Side-chain swaps in a minibinder against Synechocystis Slr1472

The starting design is an 80-residue minibinder for the Slr1472 protein of Synechocystis, and modelling finds no settled way for it to sit on that target.

Target sequence: MEKIVTQAQNWLEELLTLMGFPSTVTVAEDKENTLVMGPWLVIEEKNLSSSQIERLLAENGLALDAIQYLLNASLRPAVADGGINFTPITVELAEFRSRRQSELISLSEMAAQRVRETLEPVEMEDMTAADRRQVHSFFEDSQDLETESQGYEPHRRLVIRPRR

Starting design: GPLTKREIYDYLMDQVPDHPIFRRRARRILKVLIKDAGVEGEEEIVIRLAAIFLIVAFYQLIAAGLKDDGEDDEDDISWL

Co-folded model of the target and the binder:
């Protein structure tokens, strides 16, 4: 795992330099990982201008998502060769992921309270697949509530209900 | 059908403007993106995401005034 994370750091730093956004990449230590498992790599924002950050996060983080996907694709052969149990790496910039995570925690707490008060299911809409995984993780250890995804993209939704 | 890394590379390079600075930058970016990637079964996704990177990089090059960032061996595709 540590060798894979170092390989990912080097890959990401090289790509950022080539794209015109030179920065260093650090491994996040703890609290950004409350809902999303696996290593987090954080692009150091102090080395980037506000316009560079805006450009990387434009279109709701499209470029950041692409970086993350291709980073993990570049690691796939090494993980397979090593026989290592691999959890995909998350790429973060300027708390972009952490802000959404905090929002999802808040929405999940509101949904949980509503279900507990009414005993009726609550639907959470306008969520990406990544959002739904995070909310599902929030409820994973709940003894009284459960989650289920229903429907198909782009209208796939998450339902919170009393555990059966 | 499945595309090779060479076919993915060629397809993406065909999308790059015919300008030395853009083409040099694209070659180096694509090497990083493709060289070690597991692309089997995900070729269309890889192409789409790599195109996003090239677009972002080209906007940054324009913003920086199209400055030459060095040399590469433009004939070196042995890594494919």
């Amino acid at each position: 795992m540590e060798k894979i994370v170092t390989q990912a750091q080097n890959w990401l730093e090289e790509l950022l330099t080539l794209m015109g956004f030179p920065s260093t990449v650090t491994v996040a230590e703890d609290k950004e990982n409350t809902l999303v498992m696996g290593p987090w790599l954080v692009i150091e924002e102090k080395n980037l201008s506000s316009s560079q950050i805006e450009r990387l996060l434009a279109e709701n983080g499209l470029a950041l998502d692409a970086i993350q996907y291709l980073l993990n694709a570049s690691l796939r052969p090494a993980v397979a060769d090593g026989g290592i149990n691999f959890t995909p790496i998350t790429v973060e910039l300027a708390e972009f992921r952490s802000r959404r995570q905090s929002e999802l925690i808040s929405l999940s707490e509101m949904a949980a309270q509503r279900v507990r008060e009414t005993l009726e299911p609550v639907e959470m809409e306008d969520m990406t697949a990544a959002d739904r995984r995070q909310v599902h993780s929030f409820f994973e250890d709940s003894q009284d509530l459960e989650t289920e995804s229903q429907g198909y993209e782009p209208h796939r939704r998450l339902v919170i209900r009393p555990r059966r | 059908g499945p595309l090779t890394k060479r076919e993915i590379y060629d397809y993406l390079m065909d999308q790059v403007p015919d300008h030395p600075i853009f083409r040099r930058r694209a070659r180096r970016i694509l090497k990083v993106l493709i060289k070690d990637a597991g692309v089997e079964g995900e070729e269309e996704i890889v192409i789409r995401l790599a195109a996003i990177f090239l677009i972002v990089a080209f906007y940054q090059l324009i913003a920086a005034g199209l400055k030459d960032d060095g040399e590469d061996d433009e004939d070196d595709i042995s890594w494919l």

All structures and binding effects here are computed, and it would take experiments to confirm them. Each trial makes one or more swaps in the parent, meaning the best design so far, and is compared with that parent. Swaps always refer to binder positions.

Q: The binder's Ile29 lies in helix 2, with no contacts we can yet assign. How is binding affected by I29M?

A: Negatively, the prediction says. Methionine is longer and more flexible than isoleucine, but neither version has a reliable placement, so contacts cannot explain the difference. The starting design remains the parent.

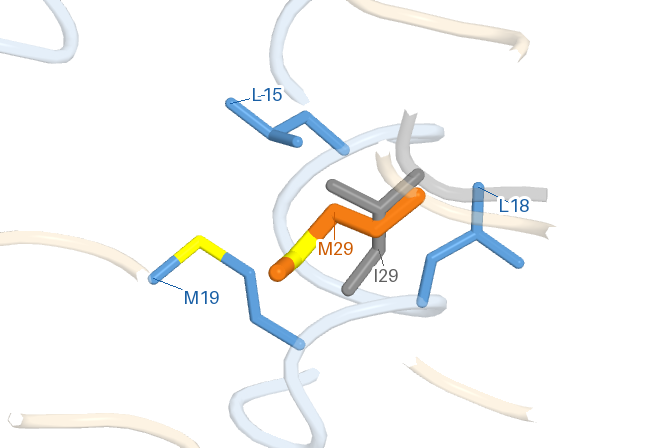
I29M beside the target's Leu15, Leu18 and Met19, with the old side chain gray, the new one orange and target residues blue. These views use one predicted model apiece and draw its polar contacts as dashes; the description keeps to bonds found in a majority of the models.

Q: F53W enlarges an aromatic side chain in binder helix 3, whose partners are likewise uncertain. Should we worry about binding, or can we relax?

A: There is cause for worry, as binding is predicted to worsen. The binder still has no definite seat. Tryptophan may be too bulky, though that is only a guess, and Phe53 stays.

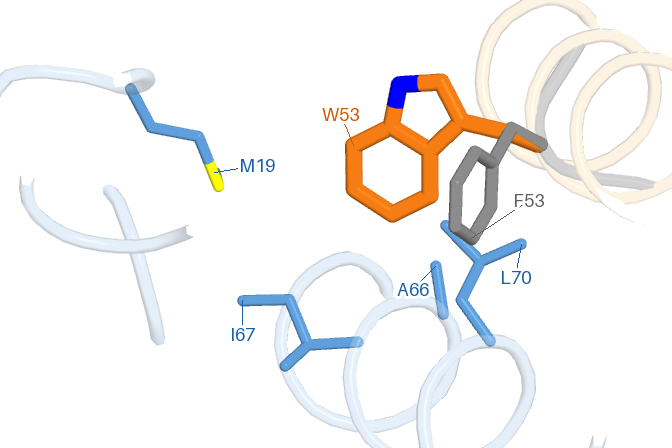
F53W in an overlay with the target's Met19, Ala66, Ile67 and Leu70.

Q: L49A trims a leucine in helix 3, again without known partners, to a methyl side chain. Would you call it affinity-enhancing, affinity-reducing or affinity-neutral?

A: Affinity-enhancing, as modelled. The binder now takes a definite position, with its Ala49 against the target's Ala66 and Leu70. A likely reading is that the helices approach closely here, leaving room for alanine where leucine would hold them apart. L49A is carried forward.

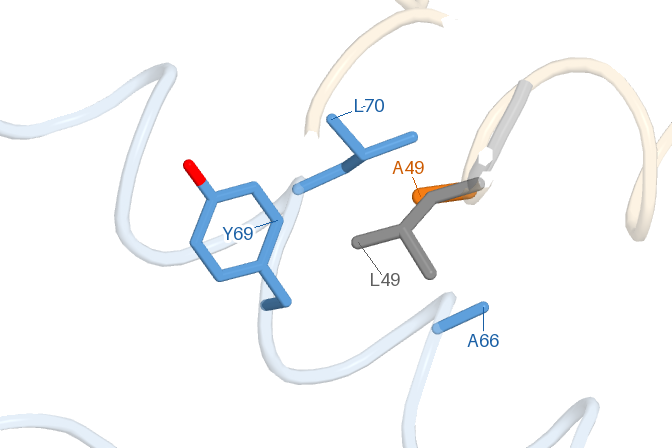
L49A with the target's Ala66, Tyr69 and Leu70.

Q: The backbone of Gly38, in a binder loop, hydrogen-bonds to the backbone of the target's Ala73 and to its Arg76. Assume G38K is introduced. Is binding predicted to drop?

A: No, it is predicted to stay about level. Lys38 only grazes the target's Ala73, and the hydrogen bonds disappear, which suggests that this parent depends little on them. With nothing gained, glycine stays.

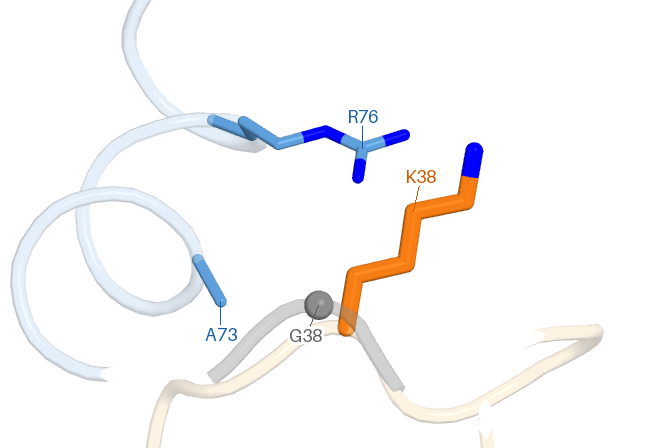
G38K with the target's Ala73 and Arg76.

Q: Val32, in binder helix 2, rests against the target's Trp11, Glu14, Leu15 and Leu18, and its backbone hydrogen-bonds to that tryptophan. Does V32M do anything to binding at all?

A: Yes, it weakens predicted binding, and the binder's placement becomes uncertain. Compact valine probably fits among these target side chains in a way that the longer methionine cannot. The swap is dropped.

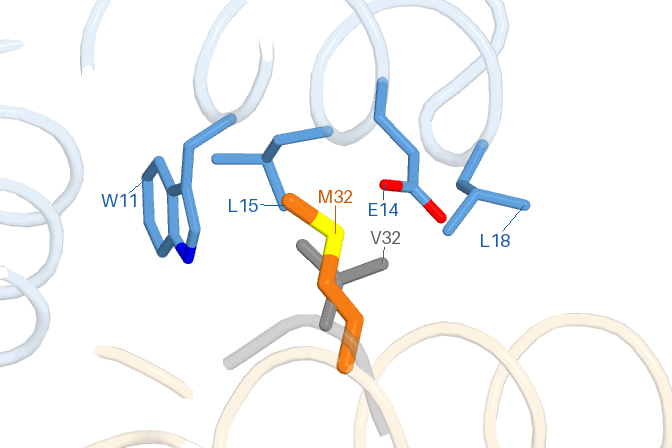
V32M with the target's Trp11, Glu14, Leu15 and Leu18.

Q: Arg28, also in binder helix 2, leans on the target's Leu18. Here is a claim: the R28Y variant and the parent bind about equally. True or false?

A: False; the variant is predicted to bind far worse, and it has no dependable pose. Arginine can lay its flexible hydrocarbon stem along a leucine while keeping its charge in water, and a rigid ring may be unable to take its place. Arg28 stays.

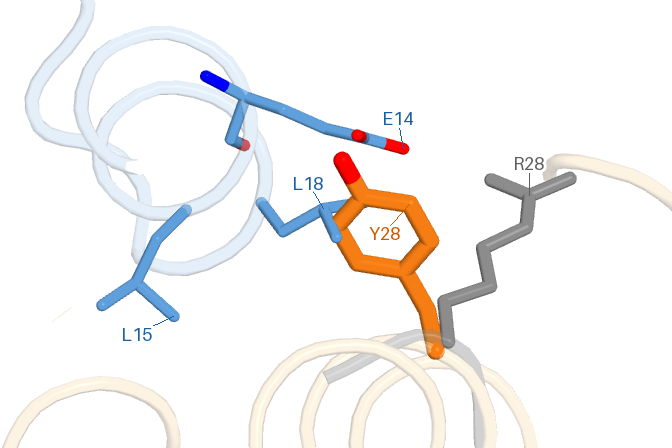
R28Y in an overlay with the target's Glu14, Leu15 and Leu18.

Q: Ile45, in binder helix 3, touches the target's Tyr69. How is binding affected by I45R, which trades a branched hydrophobic side chain for a long charged one?

A: Positively, and by a large predicted margin. Arg45 still lies against the target's Tyr69, and the binder's Val46 and Ala49 now reach that ring too. Meanwhile the binder's Glu42 loses a salt bridge to the target's Arg76, and Val46 leaves the target's Leu70. The helix may be settling differently around the tyrosine, although this mix of gains and losses does not explain so large an effect. I45R joins L49A in the parent.

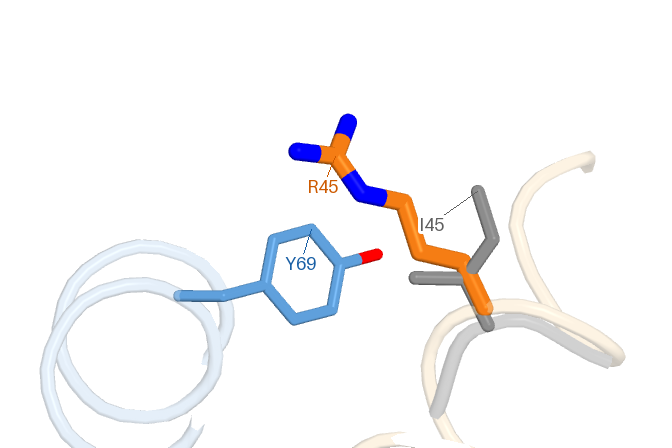
I45R with the target's Tyr69.

Q: In this new parent, Arg28 still leans on the target's Leu18. Is R28Y anything to worry about in the changed setting?

A: Yes, binding is again predicted to worsen greatly, and the binder cannot be placed with confidence. The same result in two parents suggests that the trouble is local to this position. Arginine is retained.

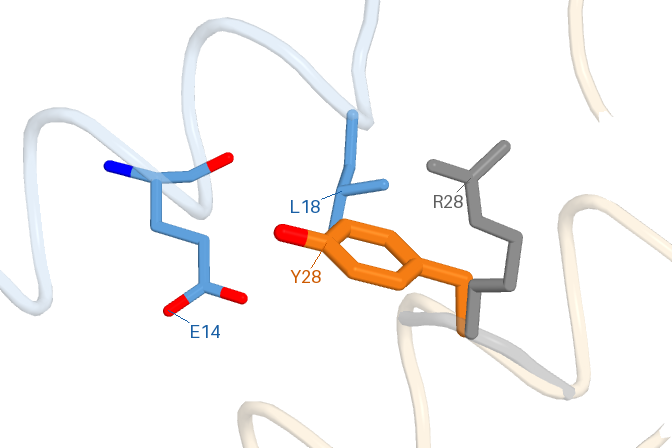
R28Y in an overlay with the target's Glu14 and Leu18.

Q: The binder's Phe53 now has identifiable partners in the target's Leu15, Met19 and Ile67. Where does F53Q belong: affinity-enhancing, affinity-reducing or affinity-neutral?

A: Affinity-reducing, and severely so in the prediction, which no longer yields a clear arrangement. Glutamine would bring a polar amide into a greasy patch, probably giving up hydrogen bonds with water and finding little to replace them. The parent is unchanged.

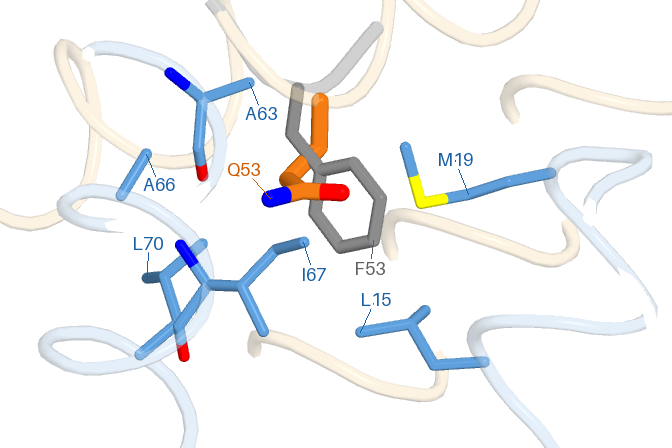
F53Q in an overlay with the target's Leu15, Met19, Ala63, Ala66, Ile67 and Leu70.

Q: Arg25, in binder helix 2, hydrogen-bonds to the backbone of the target's Leu18. Suppose we introduce R25V. Is binding expected to fall?

A: Yes, it is expected to fall a long way, and the pose becomes unreliable. Valine's side chain cannot donate a hydrogen bond, and its branching also suits helices poorly, so either could be responsible. The swap is set aside.

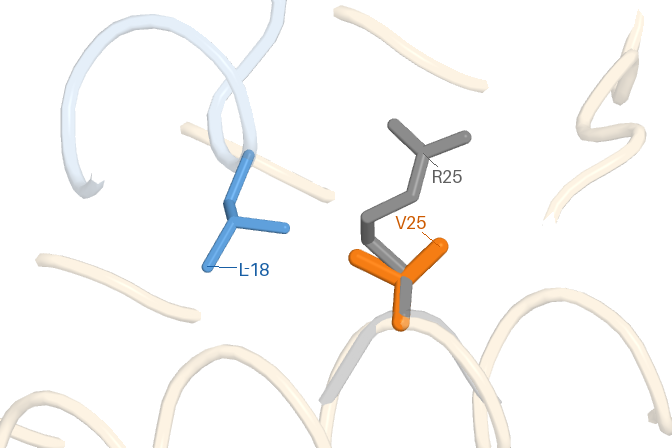
R25V with the target's Leu18.

Q: Leucine is more comfortable in a helix than valine. Does R25L, replacing that same hydrogen-bonding arginine, do anything to binding?

A: Yes, it too weakens computed binding greatly and leaves the placement unresolved. Helix preference alone therefore seems an unlikely explanation. Both replacements lack arginine's reach, charge and hydrogen-bond donors, which points to the link with the target's backbone as something worth keeping. Arg25 stays.

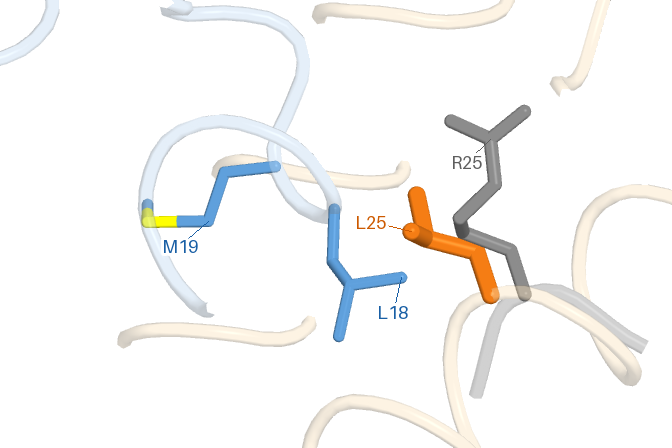
R25L in an overlay with the target's Leu18 and Met19.

Q: Leu33, in binder helix 2, nestles against the target's Trp11, Leu15 and Leu70. True or false: the L33M variant and the parent bind about equally?

A: True, according to the prediction. Met33 keeps the target's Leu15 and Leu70 but loses Trp11, while the binder's Ile29 picks up the target's Met19. A hydrophobic side chain of similar size appears to serve about as well, and the parent keeps leucine.

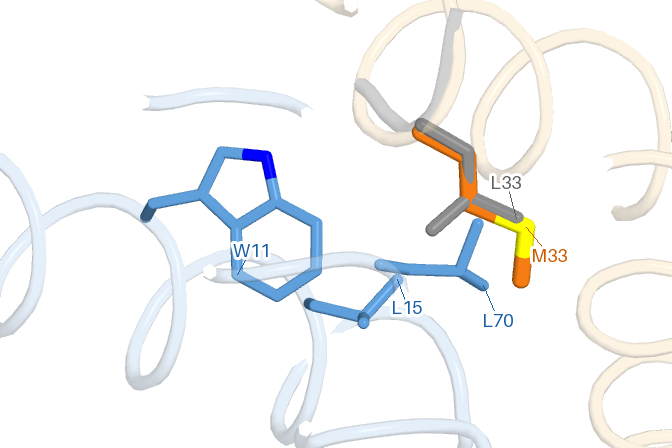
L33M with the target's Trp11, Leu15 and Leu70.

Q: Return to the binder's loop residue Gly38, whose backbone bonds to the target's Ala73 and Arg76. How does G38P affect binding?

A: Negatively, with a large predicted loss. Pro38 touches the same target residues but makes no hydrogen bonds to them. Lysine also gives up those bonds, in an earlier parent and at no clear cost, so the likelier culprit is proline's ring, which restricts the backbone and may distort the loop. Glycine remains.

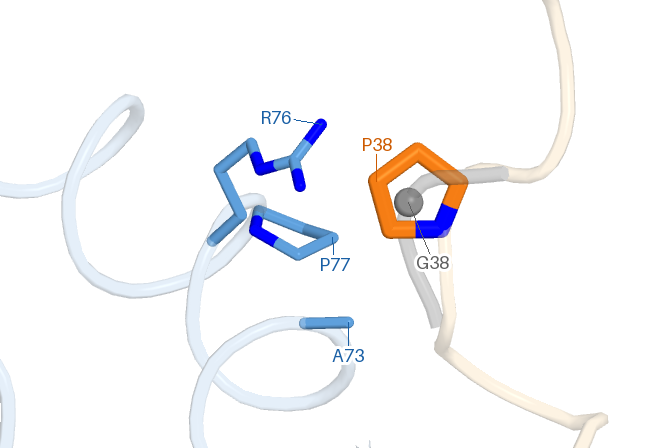
G38P with the target's Ala73, Arg76 and Pro77.

Q: The binder's Glu42, in a loop, hydrogen-bonds to the target's Tyr69, and its Arg45 lies against the same residue. E42D/R45K keeps both charges on somewhat shorter side chains. Need we be concerned, or not?

A: We should be, since binding is predicted to worsen. Yet Asp42 keeps the hydrogen bond and Lys45 keeps the packing, so the contacts offer no explanation, and we cannot assign the loss to either swap. Neither is kept.

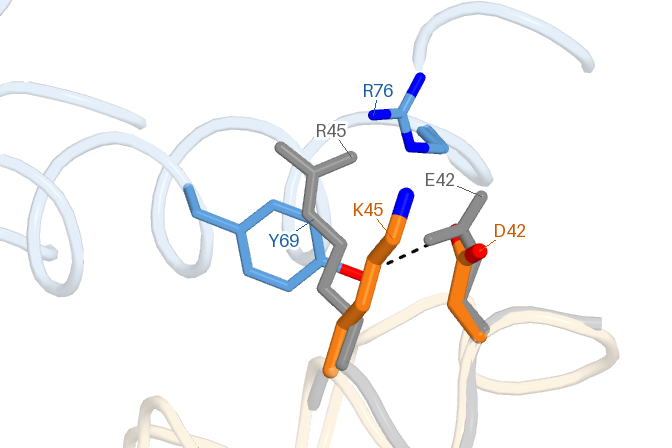
E42D/R45K with the target's Tyr69 and Arg76.

Q: In binder helix 3, Val46 touches the target's Tyr69, and Phe53 sits on the target's Leu15, Met19 and Ile67. How would you categorise V46L/F53Y: affinity-enhancing, affinity-reducing or affinity-neutral?

A: Strongly affinity-reducing, as computed, with no trustworthy pose to inspect. Burying tyrosine's hydroxyl could be costly, in keeping with the glutamine and tryptophan results, but the larger Leu46 could also crowd the interface. The trial cannot separate them, and both are dropped.

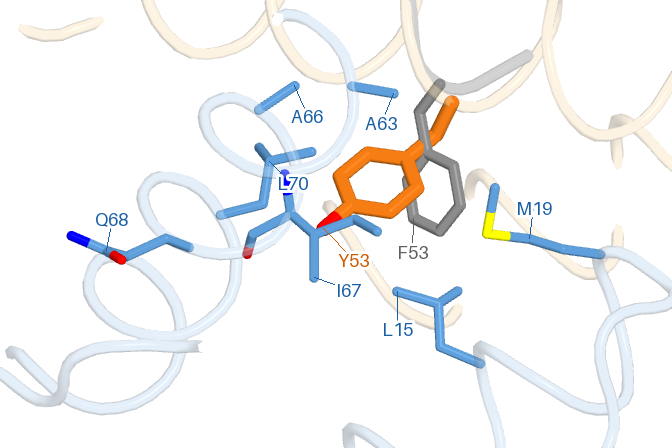
F53Y in an overlay with the target's Leu15, Met19, Ala63, Ala66, Ile67, Gln68 and Leu70.

Q: Tyr59, further along binder helix 3, has no lasting contact with the target. Assume Y59D is introduced. Is binding predicted to drop?

A: No, it is predicted to rise. Asp59 forms a salt bridge with the target's Arg55, and the binder's Val46 regains the target's Leu70. The gain plausibly comes from giving an idle position a charge opposite to that of its neighbour on the target. Y59D enters the parent.

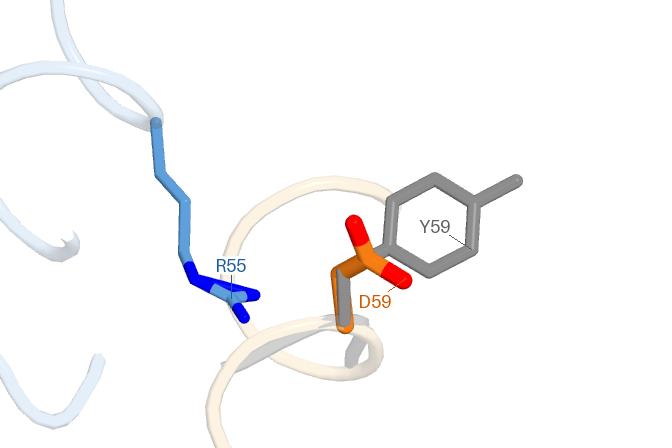
Y59D with the target's Arg55.

Q: The binder's Phe53 now contacts the target's Leu15, Ala66, Ile67 and Leu70, while Ala64, in the same binder helix, has no steady partner. Does F53L/A64D do anything to binding at all?

A: Yes, it strengthens predicted binding. Leu53 fits against the target's Met19, Ala63, Ala66 and Ile67, and Asp64 just brushes the target's Gly20. The binder's Val32 loses touch with the target's Leu18. Leucine may suit this patch by staying hydrophobic with less bulk, but neither swap is tested alone, so the credit belongs to the pair. Both are carried forward.

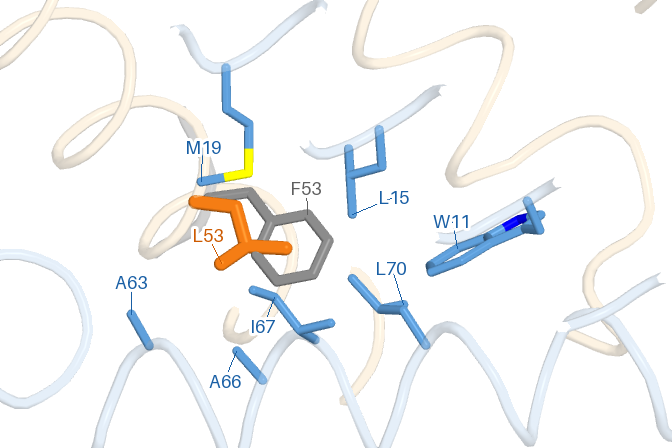
F53L with the target's Trp11, Leu15, Met19, Ala63, Ala66, Ile67 and Leu70.

Q: The binder's Arg45 still rests on the target's Tyr69, and R45I restores the starting residue. The claim is that variant and parent bind about equally. True or false?

A: True, they are predicted to bind about equally. Ile45 touches the target's Tyr69, and the binder's Glu42 recovers its salt bridge with the target's Arg76. Arginine's large earlier advantage thus seems to depend on context, perhaps because the later swaps now steady the interface without it. The parent keeps Arg45.

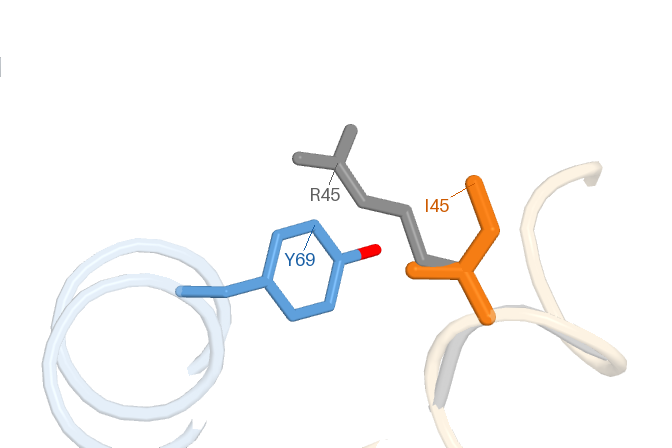
R45I with the target's Tyr69.

The best design overall carries I45R/L49A/F53L/Y59D/A64D. It is predicted to bind far better than the starting design, and its interface is modelled with confidence.

Final design: GPLTKREIYDYLMDQVPDHPIFRRRARRILKVLIKDAGVEGEEERVIRAAAILLIVAFDQLIADGLKDDGEDDEDDISWL

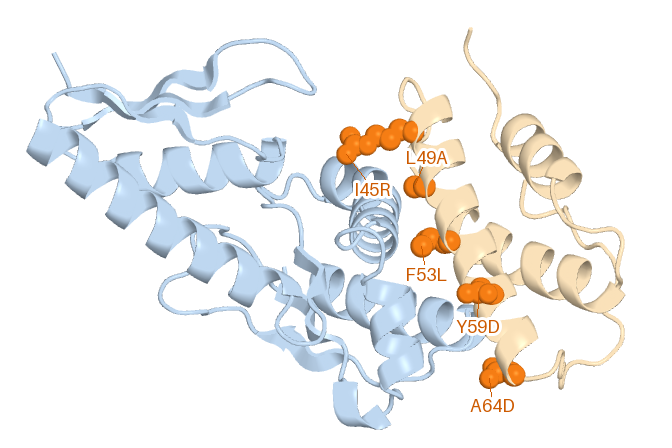
The whole final complex, with the target pale blue, the binder pale orange and the side chains that differ from the start as orange spheres.

What, then, does this target want? The predictions favor two binder helices covering a largely hydrophobic, helical surface. From binder helix 2, Ile29, Val32 and Leu33 cover the target's Trp11, Leu15, Leu18 and Met19. From helix 3, Ala49, Ile52 and Leu53 gather around the target's Ala66, while Val56 and Ala57 meet its Met19. Modest size seems to matter: alanine is favored at binder position 49, valine at 32, and a nonpolar residue at 53, where leucine does best in the company of Asp64.

Around that core, the predictions favor arginines at binder positions 25 and 28, by the target's Leu18, and aspartate at 59, facing the target's Arg55, to which the binder's Gln60 also hydrogen-bonds. The binder's Glu42, Arg45 and Val46 surround the target's Tyr69, with isoleucine serving about as well at 45 once the other swaps are present.

The predictions argue against short hydrophobic replacements at binder position 25, tyrosine at 28, methionine at 29 or 32, proline at 38, and a larger or polar residue at 53. They also disfavor E42D/R45K, so keeping the same charges is not always enough to preserve predicted binding.